User: How does a nanobody grip a surface where helices rich in glutamate lie beside a strand with exposed backbone? That is the problem posed by this site on a Bacillaceae nucleotidyltransferase.

Target: MKNNSVQQPNLASSDRNDILAYLKHIIKDELKENACNVYLFGSWARNEEKRTSDIDIAIDSKNILSEKCWVEISERIEESYLPYRVDIINLSNTSEAIKEKVMKEGILWKD

Starting nanobody: QVQLQESGGGLVQAGGSLRLSCTASGRTFSIYYMGWFRQAPGKDREFVAAINRRGTRTDNAGSVKGRFTISRDNAKNTVYLQMNSLKPEDTAVYYCAAVDPGNTRITPDNPYWGQGTQVTVSS

The two are predicted to dock like this:
């Protein structure tokens, strides 16, 4: 549990766990009223990320999320101090290859 | 549901410039990540450039980095591709793409495409 201090990471002081915890918080906060699964996948899930690696997030919603909800999630992330690009994937509208990748390596962030 | 119409293609000499435009109708333009792909004869459609909803972040394919610039004007429901220092290998049909709001990554499986505009670069 983090202290009551600046919750925004910066490049000089943030480790991967702080970055991921901050991103997880944004996403869970935006989706708290929705029945959906959220996964981290890709290089960050495999602990193979580089400084230039995007953070890959998959969302599998039981109910159709509104366009406003999708936009608010991505916009809140883009307005944050995260020093990484975050890719959001709607699992109900993506390729079988991506679905299989998430099934194999996805780390559950919300259920 | 979003309808995309490209314009601005044509014939240009190597080293020249063109600006492509893509106008969207049918749905609110500002909710879409937008991009450009191209397809040369006998090749797969390939990524060229992408831009986020606000136009604050762009991505370019390595082959066009420094030469092509994607931009958007949300008030005009239009995305642009400024193509400078054109080479014969840039000859292709260029397609505008809009990404469903639930995705922030643009891929060849994207459901919303324009009809394409031909760019021909002569040597």
């Amino acid at each position: 549990m983090k202290n009551n201090s600046v919750q925004q990471p910066n490049l000089a002081s943030s480790d991967r766990n702080d970055i991921l915890a901050y991103l997880k918080h944004i996403i869970k906060d935006e989706l708290k009223e929705n029945a959906c699964n959220v996964y981290l996948f890709g290089s960050w899930a495999r602990n193979e990320e580089k400084r230039t690696s995007d953070i890959d997030i998959a969302i599998d919603s039981k109910n159709i999320l509104s366009e406003k909800c999708w936009v608010e999630i991505s916009e809140r992330i883009e307005e944050s101090y995260l020093p990484y690009r975050v890719d959001i994937i709607n699992l109900s509208n993506t390729s079988e290859a991506i679905k299989e990748k998430v099934m194999k390596e996805g780390i559950l962030w919300k259920d | 549901q979003v309808q995309l119409q490209e314009s601005g293609g044509g014939l240009v000499q190597a080293g020249g410039s063109l600006r492509l435009s893509c106008t969207a109708s049918g749905r609110t333009f500002s909710i879409y990540y937008m991009g450009w792909f191209r397809q040369a004869p006998g090749k797969d459609r390939e990524f060229v450039a992408a831009i986020n909803r606000r136009g604050t972040r762009t991505d370019n394919a390595g082959s066009v980095k420094g030469r092509f610039t994607i931009s958007r004007d949300n008030a005009k429901n239009t995305v642009y591709l400024q193509m400078n220092s054109l080479k014969p290998e840039d000859t292709a049909v260029y397609y505008c793409a809009a990404v469903d709001p639930g995705n922030t990554r643009i891929t060849p499986d994207n459901p919303y495409w324009g009809q394409g505009t031909q760019v021909t670069v002569s040597s």

Advisor: Charged and polar groups give up water on binding, so those that become buried need partners. All structures and effects here are computed predictions, untested by experiment. Numbering runs sequentially along each chain, without an antibody scheme. Substitutions are always in the nanobody, and each mutant is compared with the template, the best design up to that point.

User: In CDR1, Ile31 rests against the target's Val71. What does isoleucine 31 to phenylalanine do?

Advisor: Affinity is expected to stay about level, so the template stands. The ring keeps Val71 and reaches target Glu67, apparently adding too little to matter alone.

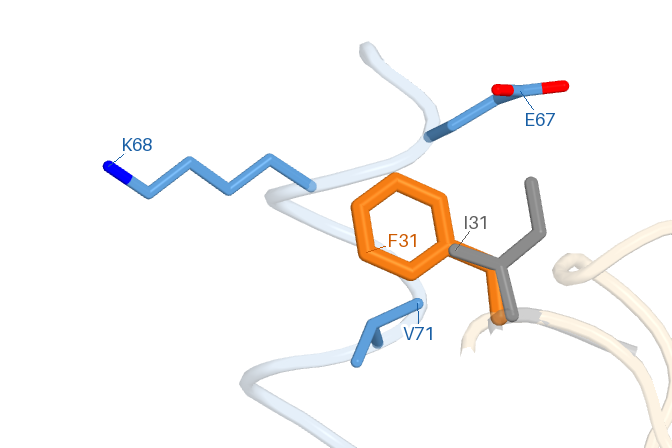
Isoleucine 31 to phenylalanine near Glu67, Lys68 and Val71, with the old side chain gray, the new one orange and target residues blue. The close-ups each come from a single predicted structure, whose polar contacts are dashed; the text follows the consensus of the predictions, so the two can differ.

User: And aspartate 100 to serine? This CDR3 residue hydrogen-bonds to target Asn93.

Advisor: That is expected to reduce affinity sharply, with no reliable binding arrangement emerging. Serine may be too short to reach, or the carboxylate may help shape the loop.

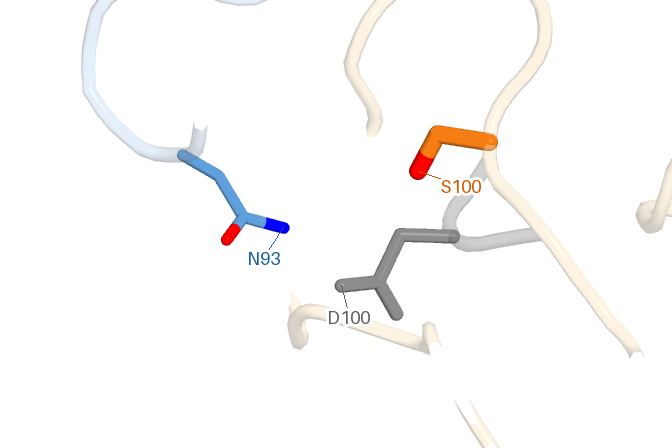
Aspartate 100 to serine, overlaid on the template's pose near target Asn93.

User: In CDR2, Arg53 lies against target Val71, hydrogen-bonds to Ser74 and pairs with Glu75. What about arginine 53 to serine?

Advisor: A large reduction in affinity is expected, and the mutant cannot be placed with confidence. Serine probably lacks the length to cover this stretch of helix.

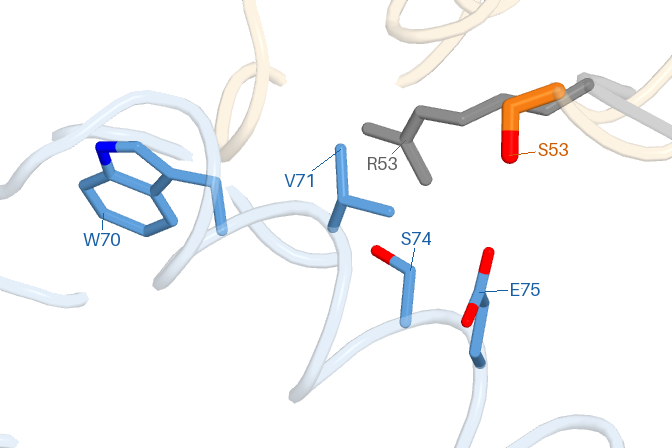
Arginine 53 to serine beside target Trp70, Val71, Ser74 and Glu75.

User: Take tyrosine 33 to phenylalanine with threonine 104 to isoleucine. Tyr33 hydrogen-bonds to target Glu78, while Thr104 packs against Ile88 and bonds to its backbone through both main chain and side chain.

Advisor: Together they are expected to reduce affinity greatly, leaving the docking uncertain. Each removes a bonding hydroxyl, and their effects cannot be separated.

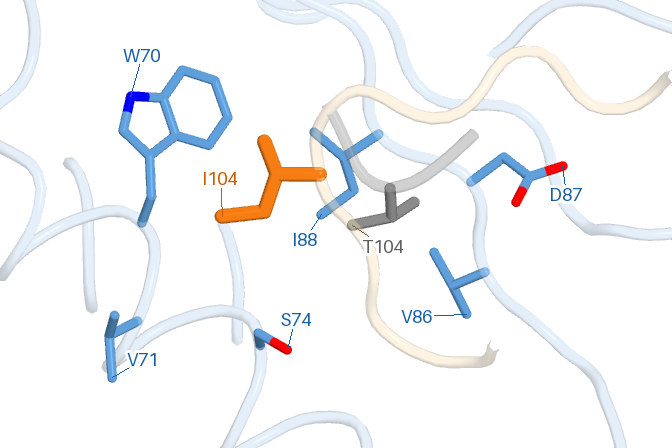
Threonine 104 to isoleucine near target Ser74, Asp87 and Ile88.

User: Gly102 makes a backbone hydrogen bond with target Asn90. How does glycine 102 to tyrosine fare with threonine 104 to aspartate, at the Ile88 contact?

Advisor: Expected affinity drops steeply, and no dependable complex forms in the prediction. Either added bulk or added charge could disrupt the loop's pairing with the strand.

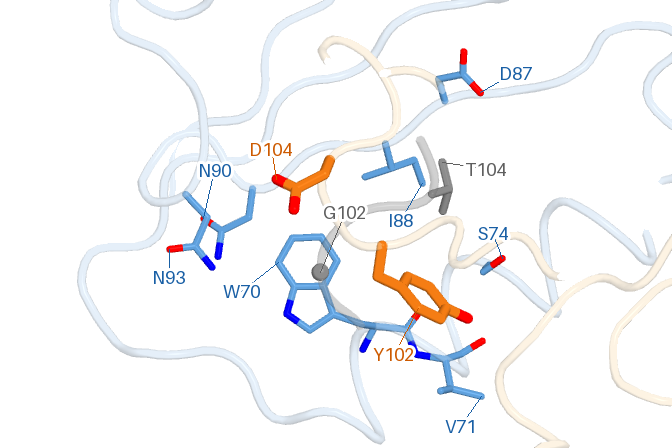
Glycine 102 to tyrosine and threonine 104 to aspartate near target Asp87, Ile88 and Asn90.

User: What about glycine 102 to aspartate alone, at that same Asn90 contact?

Advisor: This too is expected to reduce affinity severely, without a clear binding mode. The position may have no room for a side chain, or need glycine's backbone flexibility.

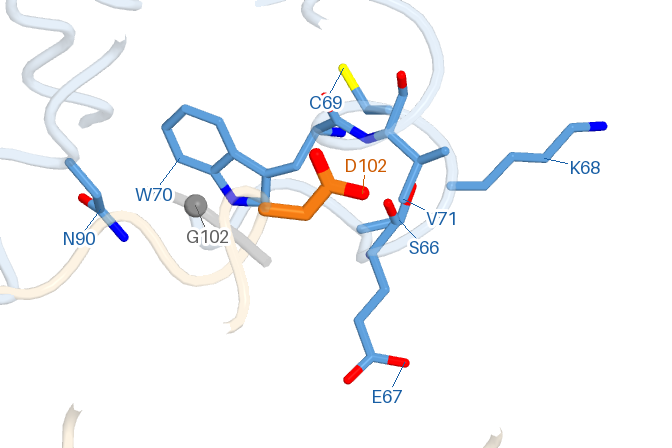
Glycine 102 to aspartate, overlaid on the template's pose near target Glu67, Trp70 and Asn90.

User: And tyrosine 33 to arginine, replacing the hydrogen-bond donor to target Glu78?

Advisor: The expected reduction in affinity is large, and the placement is unreliable. Arginine could in principle pair with glutamate, so the contacts leave this unexplained.

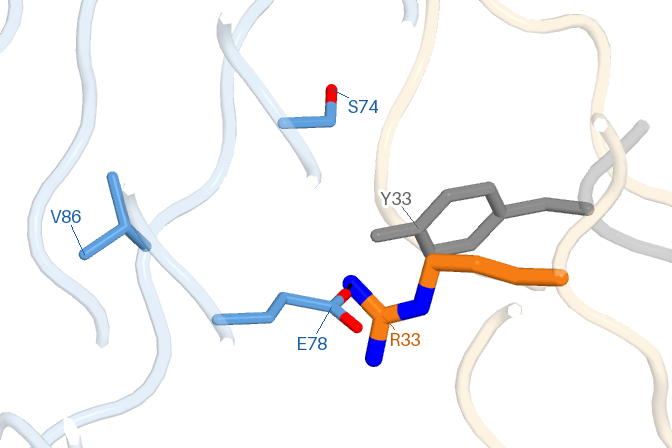
Tyrosine 33 to arginine near target Ser74, Glu78 and Val86.

User: Suppose isoleucine 31 to phenylalanine, over target Val71, accompanies asparagine 103 to histidine. Asn103 hydrogen-bonds to the backbone of target Asn90.

Advisor: The pair is expected to enhance affinity and becomes the template. Phe31 covers target Glu67, Lys68 and Val71. His103 lies against Ile89, Asn90 and Asn93 and bonds to the Asn93 backbone. Elsewhere, nanobody Tyr32 gains a hydrogen bond to Glu67 and Arg105 a salt bridge to target Asp54, while nanobody Asn52 loses its bond to Glu78. Since Phe31 alone changes little, histidine's blend of packing and bonding probably matters, perhaps in concert with it.

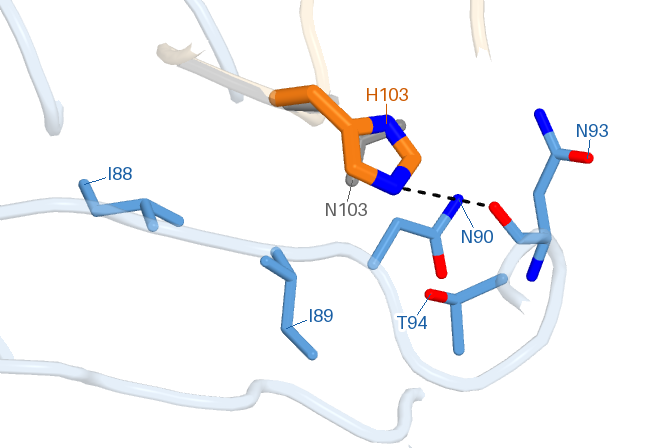
Asparagine 103 to histidine among target Ile89, Asn90, Asn93 and Thr94.

User: What of phenylalanine 31 to isoleucine with proline 101 to threonine? Both touch target Glu67, and Phe31 also covers Lys68 and Val71.

Advisor: They are expected to reduce affinity heavily, with no trustworthy pose. Losing proline may loosen CDR3, though the smaller residue at 31 could contribute.

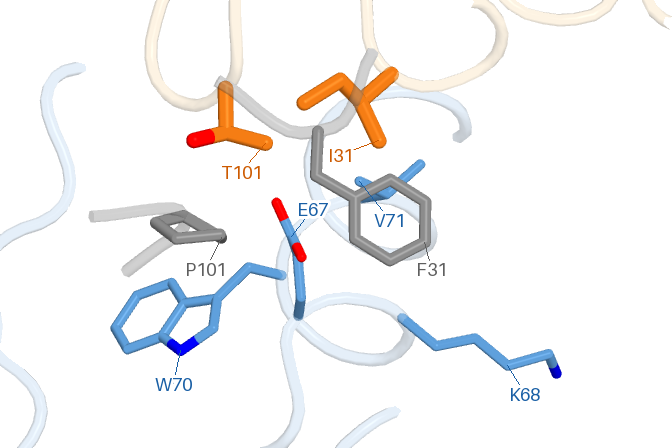
Phenylalanine 31 to isoleucine and proline 101 to threonine near target Glu67, Lys68 and Val71.

User: Consider tyrosine 33 to asparagine with arginine 105 to lysine. Tyr33 bonds to target Glu78, and Arg105 forms salt bridges with target Asp54 and Asp87.

Advisor: Enhanced affinity is expected, and both substitutions enter the template. Asn33 has no lasting target contact, while Lys105 keeps the Asp54 bridge and rests against Asp87. Nanobody Thr104 gains a hydrogen bond to Asp87 and nanobody Arg54 packs against Glu75, but Arg53 loses its Glu75 bridge. The interface may settle better overall, though neither substitution can take sole credit.

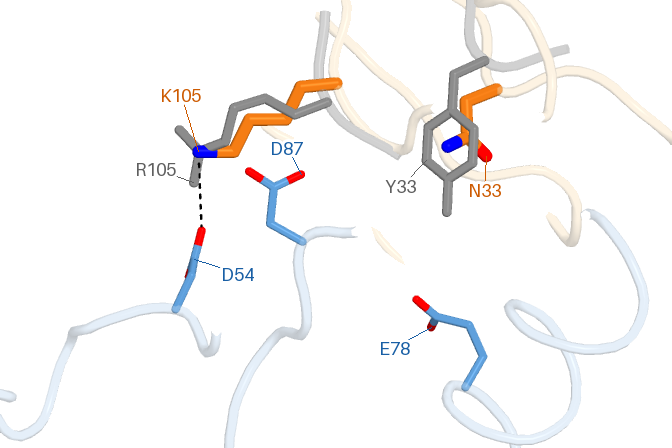
Arginine 105 to lysine and tyrosine 33 to asparagine with target Asp54, Glu78 and Asp87.

User: What if histidine 103 to asparagine joins lysine 105 to arginine? His103 covers target Ile89, Asn90 and Asn93, and Lys105 touches Asp54 and Asp87.

Advisor: This mutant is expected to reduce affinity. Asn103 bonds to the backbone of Asn90 and Asn93 but loses the ring's packing. Arg105 keeps lysine's contacts yet approaches the positive target Arg85. Lost packing, repulsion or both could be responsible.

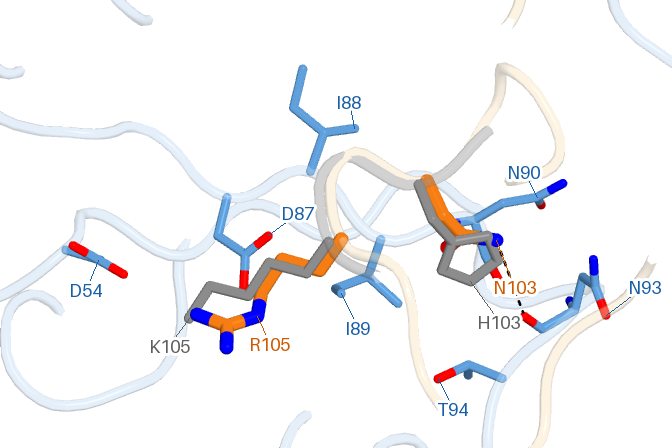
Histidine 103 to asparagine and lysine 105 to arginine near target Asp54, Asp87, Asn90 and Asn93.

User: Asp59 pairs with target Arg85, and Thr104 bonds to Asp87 and Ile88. How about aspartate 59 to serine plus threonine 104 to alanine?

Advisor: Affinity is expected to fall a long way, and no convincing complex appears. Losing either the charge pair or the hydroxyl might account for it.

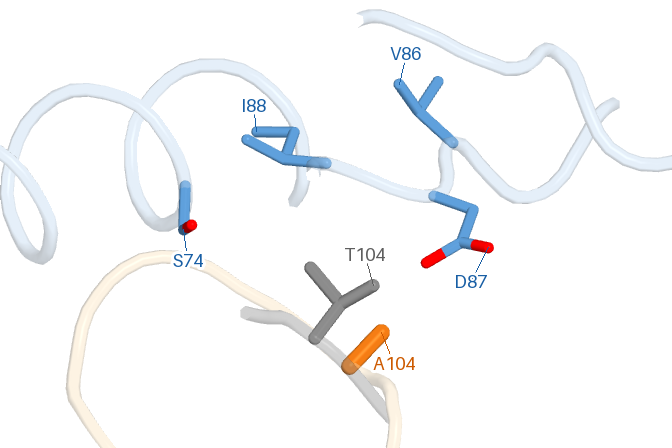
Threonine 104 to alanine, overlaid on the template's pose near target Val86, Asp87 and Ile88.

User: And histidine 103 to tryptophan, against target Ile89, Asn90 and Asn93?

Advisor: It is expected to reduce affinity drastically, with the nanobody's position unresolved. The larger ring system probably does not fit where histidine does.

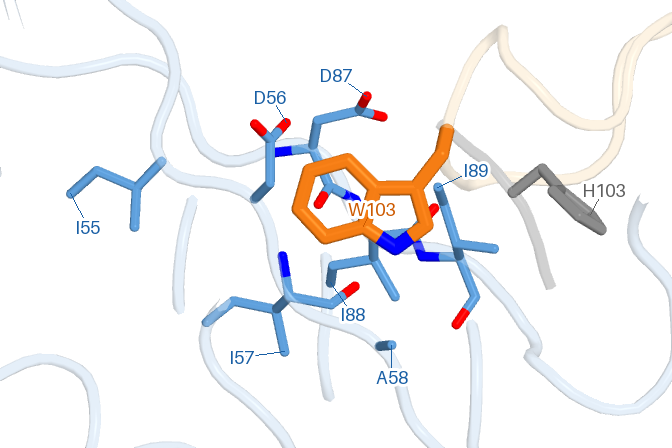
Histidine 103 to tryptophan, overlaid on the template's pose near target Asp56, Asp87 and Ile89.

User: Tyr32 only grazes target Glu67 in this template. What does tyrosine 32 to threonine do?

Advisor: Reduced affinity is expected. Thr32 makes no persistent contact, and neighboring Phe31 loses target Lys68, suggesting that tyrosine helps position CDR1.

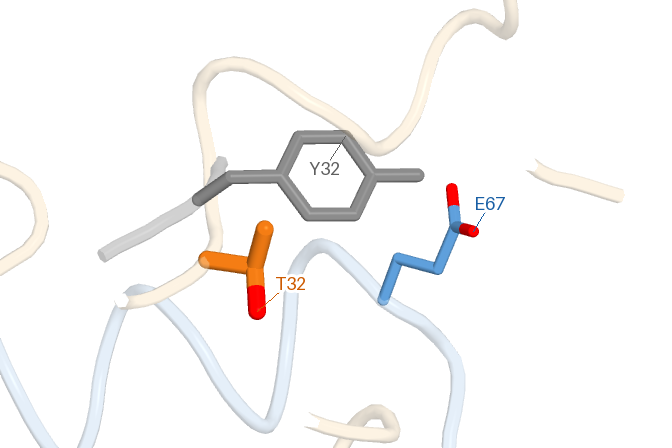
Tyrosine 32 to threonine beside target Glu67.

User: Nanobody Arg54 packs against and forms salt bridges with target Glu75 and Glu79. What about arginine 54 to lysine?

Advisor: Expected affinity is essentially unchanged, and the template keeps arginine. Lysine retains only the Glu79 bridge, so a positive charge here may be enough.

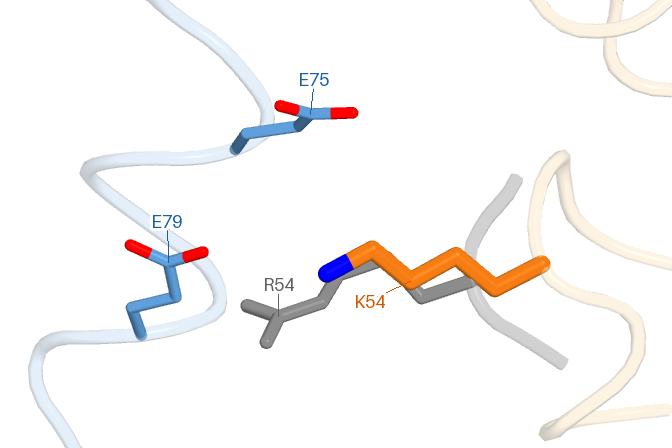
Arginine 54 to lysine beside target Glu75 and Glu79.

User: Take phenylalanine 31 to isoleucine with histidine 103 to asparagine, replacing the rings over target Val71 and Ile89.

Advisor: The combination is expected to reduce affinity substantially. Ile31 touches only Glu67, and Asn103 just bonds to the Asn90 backbone. Packing thins at both places, which plausibly explains the loss.

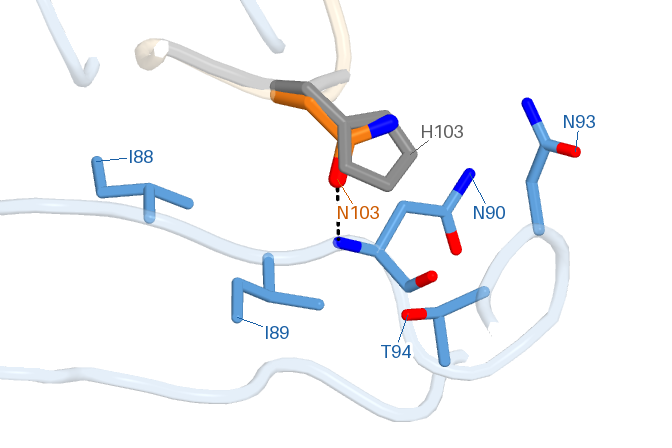
Histidine 103 to asparagine near target Ile89, Asn90 and Asn93.

User: Arg27 forms a salt bridge with target Glu67. What happens with arginine 27 to glutamine and glycine 102 to valine, at the Asn90 backbone contact?

Advisor: A steep reduction in affinity is expected, with no credible docking. Valine is the likelier cause, given the result for aspartate at 102, but it is not isolated here.

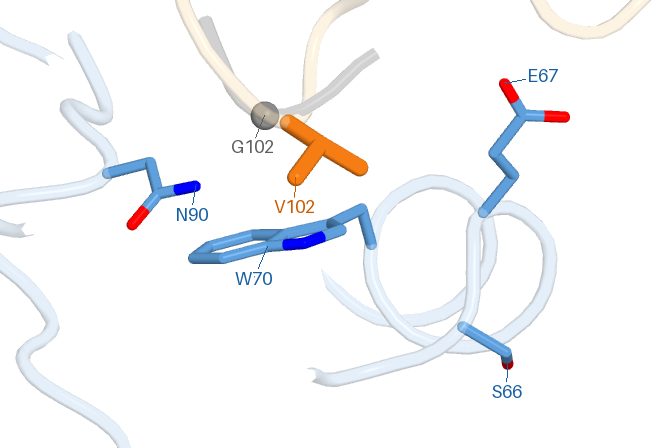
Glycine 102 to valine, overlaid on the template's pose near target Glu67, Trp70 and Asn90.

User: And arginine 27 to phenylalanine alone, at that Glu67 salt bridge?

Advisor: It is expected to enhance affinity, giving a new template. Phe27 itself makes no steady target contact. However, nanobody Tyr32 now packs against Glu67 and Pro101 against Val71, while Lys105 loses its bridge to target Asp54. The benefit is probably indirect, through how the loops settle.

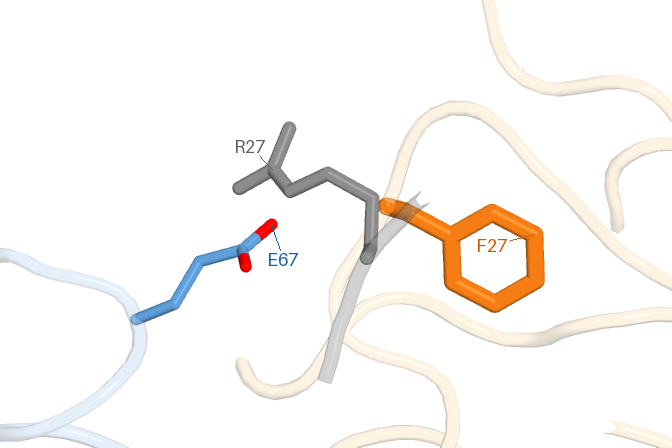
Arginine 27 to phenylalanine near target Glu67.

User: What about histidine 103 to serine, where the ring meets target Ile89, Asn90 and Asn93?

Advisor: Serine is expected to reduce affinity strongly, and the binding geometry becomes uncertain. It is probably too small to replace the ring's packing.

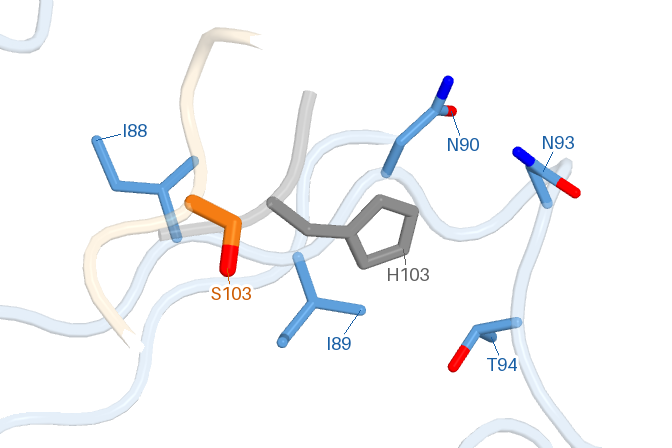
Histidine 103 to serine near target Ile89, Asn90 and Asn93.

User: Which design comes out best, then?

Advisor: The one carrying Phe27, Phe31, Asn33, His103 and Lys105. Its interface is confidently modelled, and its expected affinity is far above that of the starting nanobody.

Final nanobody: QVQLQESGGGLVQAGGSLRLSCTASGFTFSFYNMGWFRQAPGKDREFVAAINRRGTRTDNAGSVKGRFTISRDNAKNTVYLQMNSLKPEDTAVYYCAAVDPGHTKITPDNPYWGQGTQVTVSS

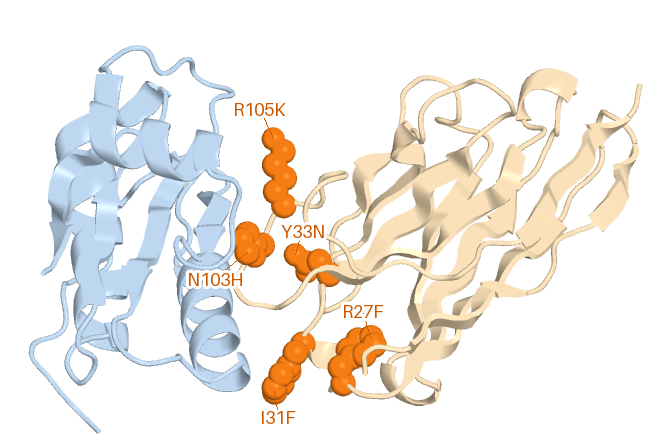
The final complex, with the target pale blue, the nanobody pale orange and side chains that differ from the start as orange spheres.

User: What does this target want from a binder?

Advisor: The predictions favor a CDR3 that pairs backbone to backbone with target Ile88 and Asn90. That means glycine at 102, a mid-sized histidine ring at 103 and probably threonine at 104, although Thr104 is only ever changed alongside another residue. Asp100 is also worth keeping, despite having no clear target contact in the final complex.

On the helical face, they favor packing around target Glu67 and Val71 by the nanobody's Phe31, Tyr32, Pro101 and long Arg53. A positive residue at nanobody position 54 suits Glu75 and Glu79, while nanobody Arg57 and Asp59 pair with Glu78 and Arg85.

They disfavor side chains at 102, much larger or smaller residues at 103, shortening 32 or 53, and arginine at 33. Adding positive charge simply because the site is acidic is a poor guide, since expected affinity rises when Arg27 and its salt bridge give way to phenylalanine.